The target is an S23 ribosomal protein from the Parcubacteria group.

Target sequence: MNYFTPTKAPSVLFKEKVTYTYWLKLYRKISKPERFGIGEKIDNLFLEVLELTHYGRYASLADKLPFLEQAILKIDRIKFFSEIAWENKLIITGQHAEFIEKLEEIGRELGGWKKGILNKNSHP

Starting binder sequence: DLERKLAMYLKYAQFFLRMARRVARRAAGEPGGGEGDEDAAEDEAQLEQLILEREDLRDKKDPRERIAILLAQAEKFAKKAEAVLRRIERARQ

Modelled complex:
């Protein structure tokens, strides 16, 4: 018996917050020189994704797309820099695997949100 | 880009297999960082870090349960690698 009612899938912002919390665990363990370089770069990009997604929720329909498109691009940049961190042994393979899976889910959801907005605009 | 993704998934699978092996060797009494064995020391350090970060591994102290979790991760990424390989083979037509 399942005594949990079906719930709506968590919002992409919720998944971003969970992923950022995971990222902070990785970030804290990067040695100081690289933490203030590539670590800080990833952190800043992720904070920007959180802000863009947050403002996208409240933006008018016409203004949502630019926020979503920028967030998607920044997710791709986070993936790029995390691969570099992994290649330079700043994070271990198991950490990179988990982080990339989470980032890919966020990207899929932002893309789905964008696609939903485009479909709504094309079907009066 | 498919070839890069394939290599990535294979590296993920290999990592989790190495971690499972490290757990098995630890349970058999093999030291993780003997003098002159830098690969074993690196695997032991990575295993310790992985256990601290993963609740499922931390909660399951039995080596057999830890091995099962790690092998399931390896299998997951091996299946992802296999799926990518099939896409590469289709693209060659």
């Amino acid at each position: 018996m399942n005594y949990f009612t079906p719930t709506k899938a968590p919002s992409v912002l919720f998944k971003e917050k969970v992923t950022y919390t995971y990222w902070l665990k990785l970030y804290r363990k990067i040695s100081k020189p690289e933490r203030f370089g590539i670590g800080e770069k990833i952190d800043n990009l992720f904070l920007e994704v959180l802000e863009l997604t947050h403002y996208g929720r409240y933006a008018s329909l016409a203004d949502k797309l630019p926020f979503l498109e920028q967030a998607i691009l920044k997710i791709d940049r986070i993936k790029f820099f995390s691969e570099i961190a992994w290649e330079n042994k700043l994070i271990i393979t198991g950490q990179h695997a988990e982080f990339i899976e989470k980032l890919e889910e966020i990207g899929r959801e932002l893309g789905g949100w964008k696609k939903g907005i485009l479909n709504k605009n094309s079907h009066p | 880009d498919l070839e890069r993704k394939l290599a990535m998934y294979l590296k993920y699978a290999q990592f989790f297999l190495r971690m499972a092996r490290r757990v098995a060797r630890r349970a058999a009494g093999e030291p993780g960082g003997g003098e002159g064995d830098e690969d074993a020391a690196e695997d032991e350090a990575q295993l310790e870090q992985l256990i601290l970060e993963r609740e499922d591994l931390r909660d399951k102290k039995d080596p057999r349960e830890r091995i099962a979790i790690l092998l399931a991760q390896a299998e997951k990424f091996a299946k992802k690698a296999e799926a990518v390989l099939r896409r590469i083979e289709r693209a060659r037509q």

All structures and binding effects here are computed rather than measured, and may be mistaken.

## Trial 1: Y9E and E53N

Carrying binder mutations Y9E and E53N, the modelled complex appears less stable than that of the parent (the best design so far, here the starting one). Y9 only grazes target E104, while E53 forms a salt bridge with target K29 and a hydrogen bond with Q95. The variant cannot be placed reliably. Repulsion from E104 or loss of the bridge could be responsible.

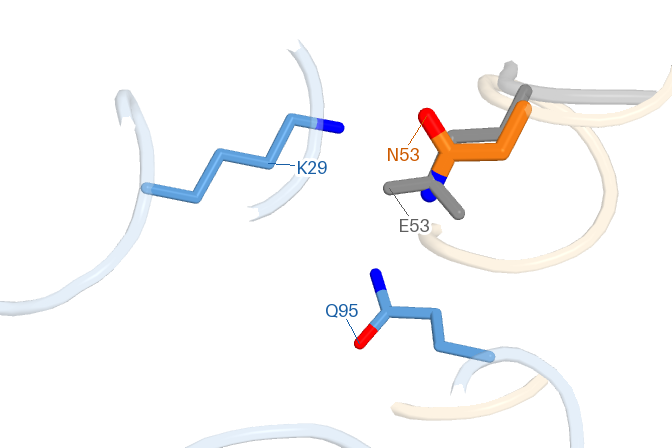
E53N near target K29 and Q95, with the variant overlaid on the parent's pose, the old side chain gray, the new one orange and target residues blue. The close-ups each come from a single predicted structure, whose polar contacts are dashed; the text follows the consensus of the predictions, so the two can differ.

## Trial 2: F15R

Computationally, the binder carrying F15R binds far less favorably than the parent. F15, on the binder's first helix, rests against target T93 and G94, and with arginine no dependable pose emerges. A flexible, charged side chain probably substitutes poorly for a flat ring on this uncharged patch.

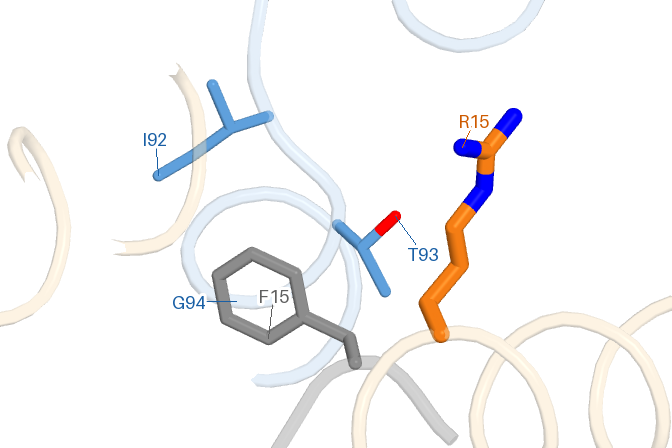
F15R with target I92, T93 and G94.

## Trial 3: F16Y

With F16Y, the binder is predicted to match the parent. F16 lies against target G94, whereas tyrosine only brushes G94 and A97. The added hydroxyl seems tolerated but offers no advantage, so F16 stays.

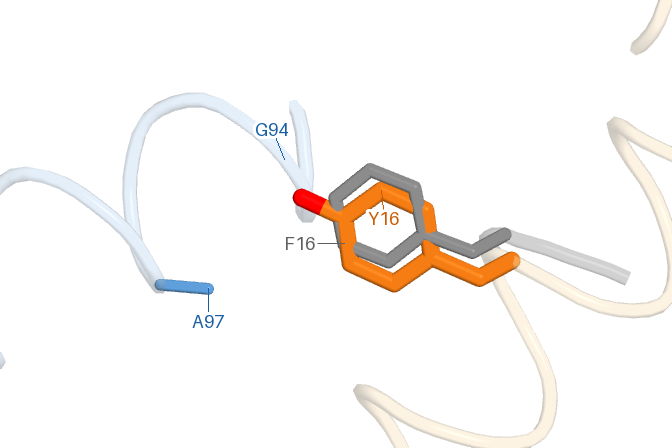
F16Y beside target G94 and A97.

## Trial 4: Q46H

In the binder's second helix, Q46H increases the predicted affinity. Both glutamine and histidine touch I92, in a target loop. The flat, more rigid imidazole may cover this hydrophobic side chain better. H46 joins the parent.

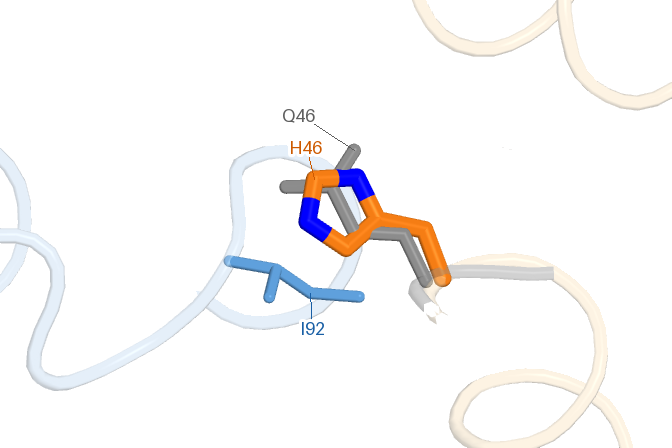
Q46H next to target I92.

## Trial 5: Y12W

One would expect the Y12W variant to bind much more weakly than the parent. Y12 nestles among target W86, T93, H96 and A97 and hydrogen-bonds to H96. The tryptophan variant has no trustworthy pose, so there are no new contacts to explain the drop.

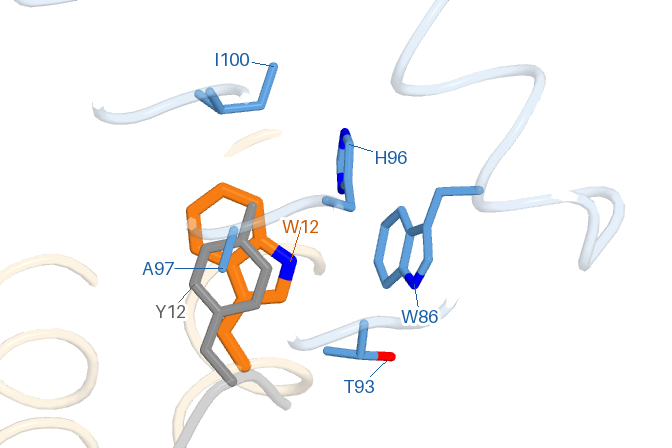
Y12W among target W86, T93, H96, A97 and I100.

## Trial 6: Q49V

The binding prediction for Q49V is a gain. One turn along from binder H46, valine keeps the contact that glutamine makes with target I92, although binder F15 loses its own contact with that residue. A small nonpolar side chain plausibly suits isoleucine better than an amide does. V49 is carried forward.

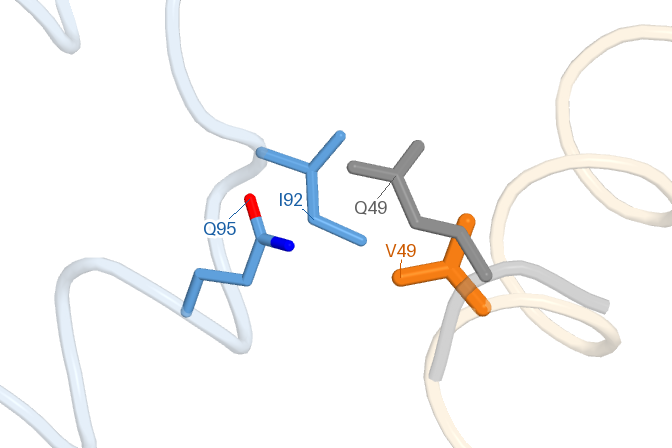
Q49V with target I92 and Q95.

## Trial 7: Y12W and L17R

Carrying Y12W and L17R, the modelled complex appears more stable than the parent's. W12 keeps the tyrosine's contacts, including the hydrogen bond to target H96, and extends to I100. Binder M8 also gains contact with H96. Neither leucine nor arginine at position 17 touches the target consistently.

Y12W fared very differently in trial 5, so its effect seems to depend on R17, V49 or both. This trial alone cannot divide the credit, and both mutations enter the parent.

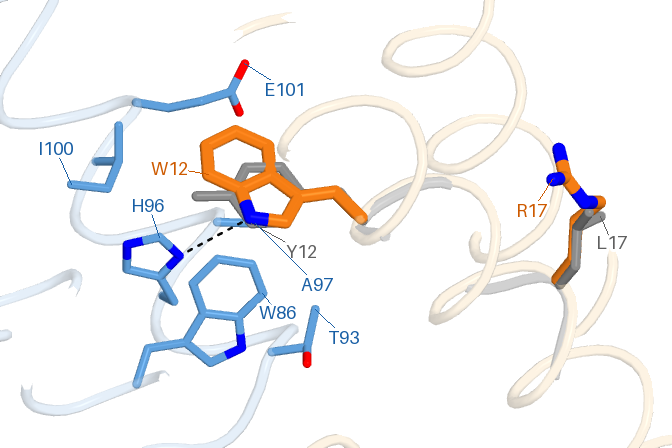
Y12W and L17R, with target W86, T93, H96, A97, I100 and E101.

## Trial 8: K5E and W12F

Computationally, the binder carrying K5E and W12F compares unfavorably with the parent. K5 has no stable target contact, but E5 puts a negative charge near target E104. F12 touches the same residues as tryptophan but cannot hydrogen-bond to H96. Elsewhere, binder R4 gains a salt bridge to target E87, while binder R54 loses one to E98. Either the repulsion or the missing hydrogen bond could account for the loss.

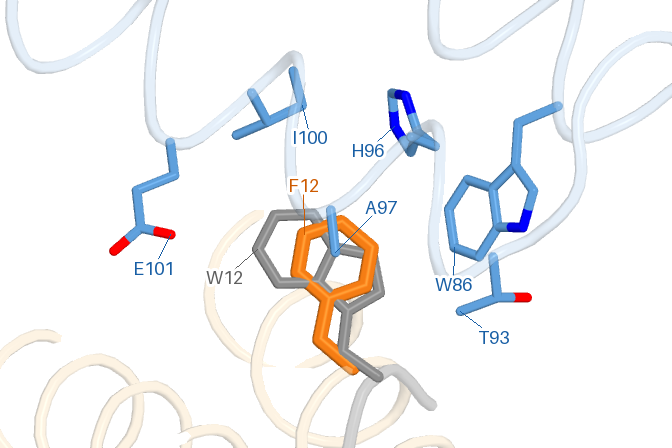
W12F among target W86, T93, H96, A97, I100 and E101.

## Trial 9: F16W

With F16W, the parent is predicted to remain the better binder. Tryptophan still meets target G94, but binder M8 loses target W86 and binder W12 loses T93. New contacts from binder E42 to target K89 and from L50 to I92 apparently do not compensate. Since tyrosine is tolerated here, the larger indole may be shifting the binder's seating.

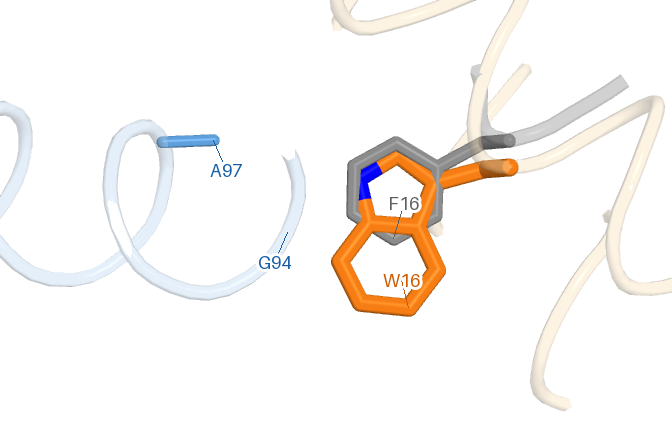
F16W beside target G94 and A97.

## Trial 10: F15I

Within the binder, F15I sharply decreases the predicted affinity. Isoleucine retains target T93 but loses G94. Hydrophobicity alone seems insufficient: glycine leaves the target backbone exposed, and a flat ring can probably cover it where a short, branched chain cannot.

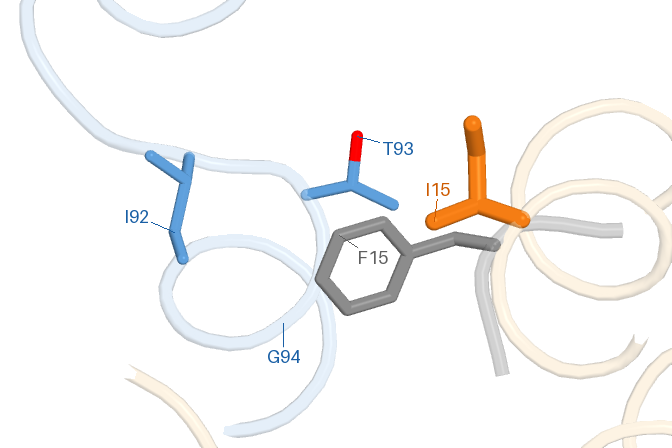
F15I with target I92, T93 and G94.

## Trial 11: E53M

One would expect the E53M variant to bind more weakly than the parent. In this parent, E53 lies against target Q95 and hydrogen-bonds to it, without the earlier bridge to K29. Methionine leaves Q95 for target Y22 and K25, and this nonpolar contact seems a poor exchange for the polar one.

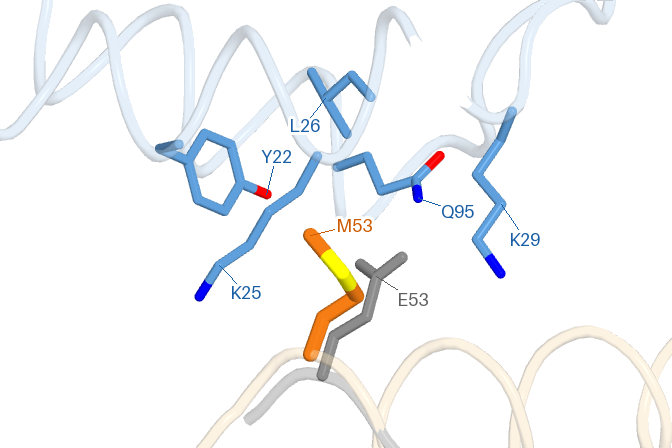
E53M near target Y22, K25, L26, K29 and Q95.

## Trial 12: W12K and E53H

The binding prediction for W12K with E53H is a large loss. K12 keeps target T93, A97 and the hydrogen bond to H96, but gives up W86 and I100. H53 only skims target Y22, K29 and Q95, with no hydrogen bond. Binder F16 picks up target A97, yet both mutated sites lose interactions, so neither can be blamed alone.

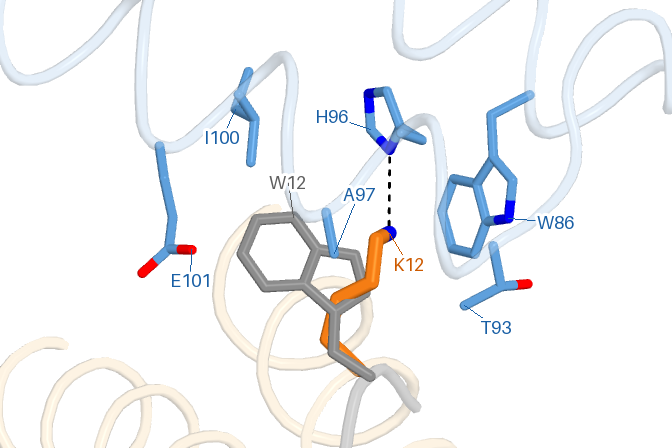
W12K among target W86, T93, H96, A97, I100 and E101.

## Trial 13: R4K

Carrying R4K, the modelled complex appears about as stable as the parent's. Lysine preserves the salt bridge to target E83, suggesting that charge matters more here than shape. The parent keeps R4.

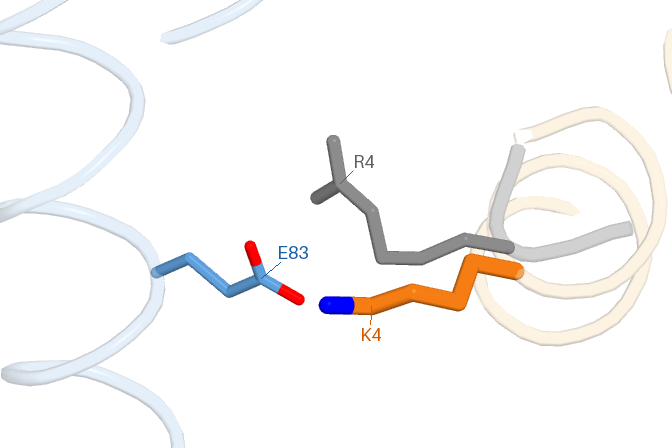
R4K opposite target E83.

## Trial 14: K76R

Computationally, the binder carrying K76R binds comparably to the parent. From the binder's fourth helix, either residue forms a salt bridge with target E101. The bridge from binder R54 to target E98 disappears at no evident cost. K76 stays.

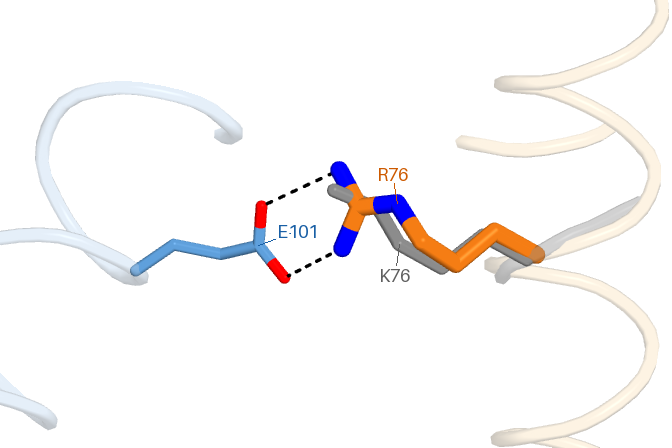
K76R opposite target E101.

## Trial 15: F77Y

With F77Y, the binder is expected to perform much like the parent. The ring still sits against target A97 and E101, and the hydroxyl adds a hydrogen bond to E101, while binder R54 again loses its bridge. An exposed hydrogen bond competes with water and may add little. F77 is retained.

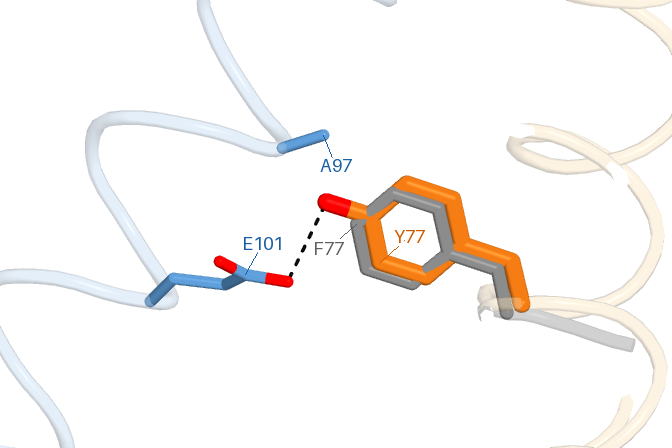
F77Y with target A97 and E101.

## Trial 16: W12Y

Within the binder, W12Y leaves the predicted affinity essentially unchanged. Tyrosine gives up target I100 but keeps W86, T93, A97 and the hydrogen bond to H96. The M8 contact with target H96 and the R54 bridge also lapse.

This variant differs from the trial 6 design only by L17R, which points to R17 as the likelier source of the gain in trial 7, although no direct contact explains it. The parent keeps W12.

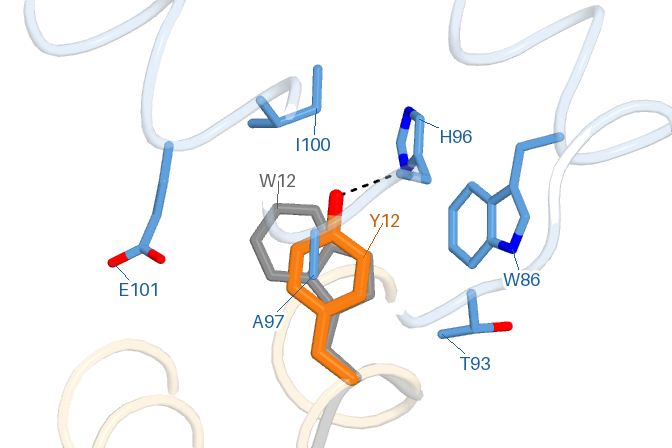
W12Y among target W86, T93, H96, A97, I100 and E101.

## Trial 17: F15S

One would expect the F15S variant to bind far more weakly than the parent. Serine touches target T93 but not G94, and the binder's R54 bridge is lost. As with arginine and isoleucine, the likely problem is the missing aromatic face.

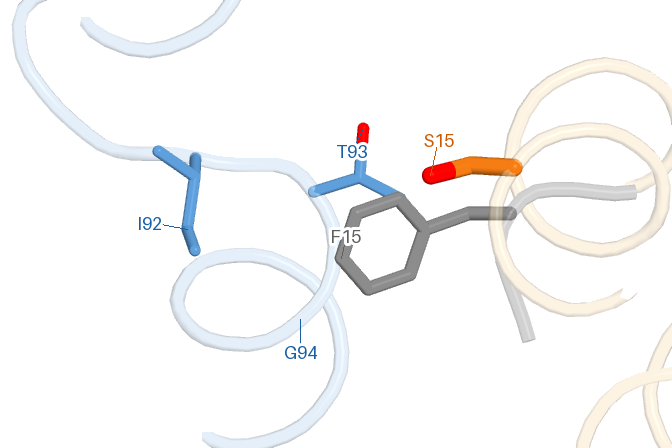
F15S with target I92, T93 and G94.

## Trial 18: V49Q

The binding prediction for V49Q is a loss. Glutamine contacts target I92 just as valine does, so the difference presumably lies in how well it fits there. This reversal agrees with trial 6, and V49 stays.

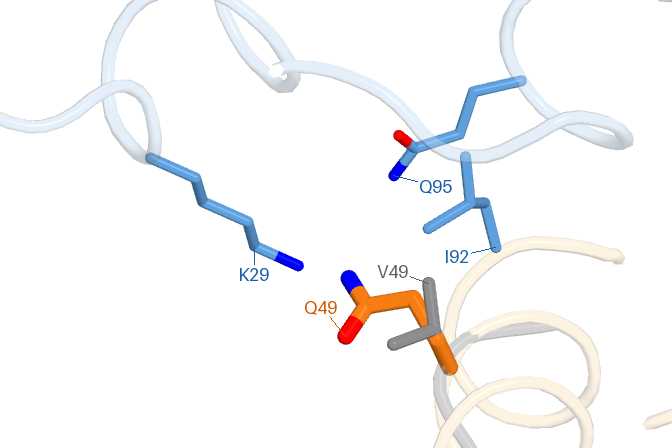
V49Q with target K29, I92 and Q95.

## The final design and what the target favors

The best design is the one from trial 7. It carries Y12W, L17R, Q46H and Q49V and is predicted, with a confidently modelled interface, to bind far better than the starting binder.

Final binder sequence: DLERKLAMYLKWAQFFRRMARRVARRAAGEPGGGEGDEDAAEDEAHLEVLILEREDLRDKKDPRERIAILLAQAEKFAKKAEAVLRRIERARQ

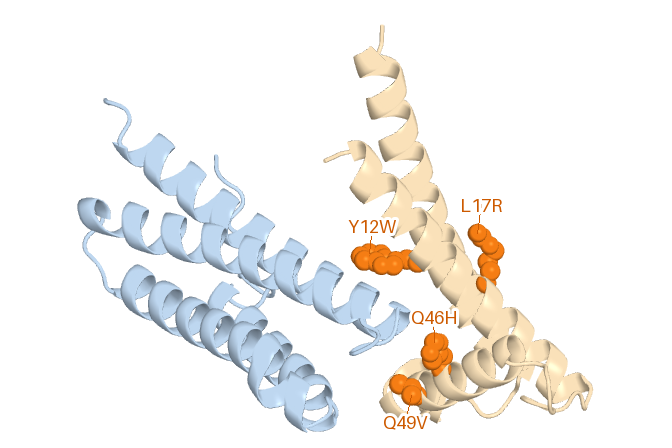
The whole final complex, with the target pale blue, the binder pale orange and side chains that differ from the start as orange spheres.

The predictions favor aromatic side chains from the binder's first helix over the target surface spanning W86 and T93 to A97. Binder position 15 wants phenylalanine across target T93 and G94, with arginine, isoleucine and serine all far worse. Position 12 suits a ring that can hydrogen-bond to target H96: tyrosine, or tryptophan in a binder that also has R17 and V49. Position 16 accepts phenylalanine or tyrosine, but tryptophan is disfavored.

On the second helix, the predictions prefer H46 and V49 to glutamine against target I92, and E53 to methionine beside target Q95. R17 appears useful despite making no lasting contact.

The target's acidic residues are met by positive charges, with lysine and arginine equally acceptable at binder positions 4 (facing E83) and 76 (facing E101). Position 77 takes phenylalanine or tyrosine. Acidic side chains near target E104 are probably best avoided, though they were tried only alongside other mutations.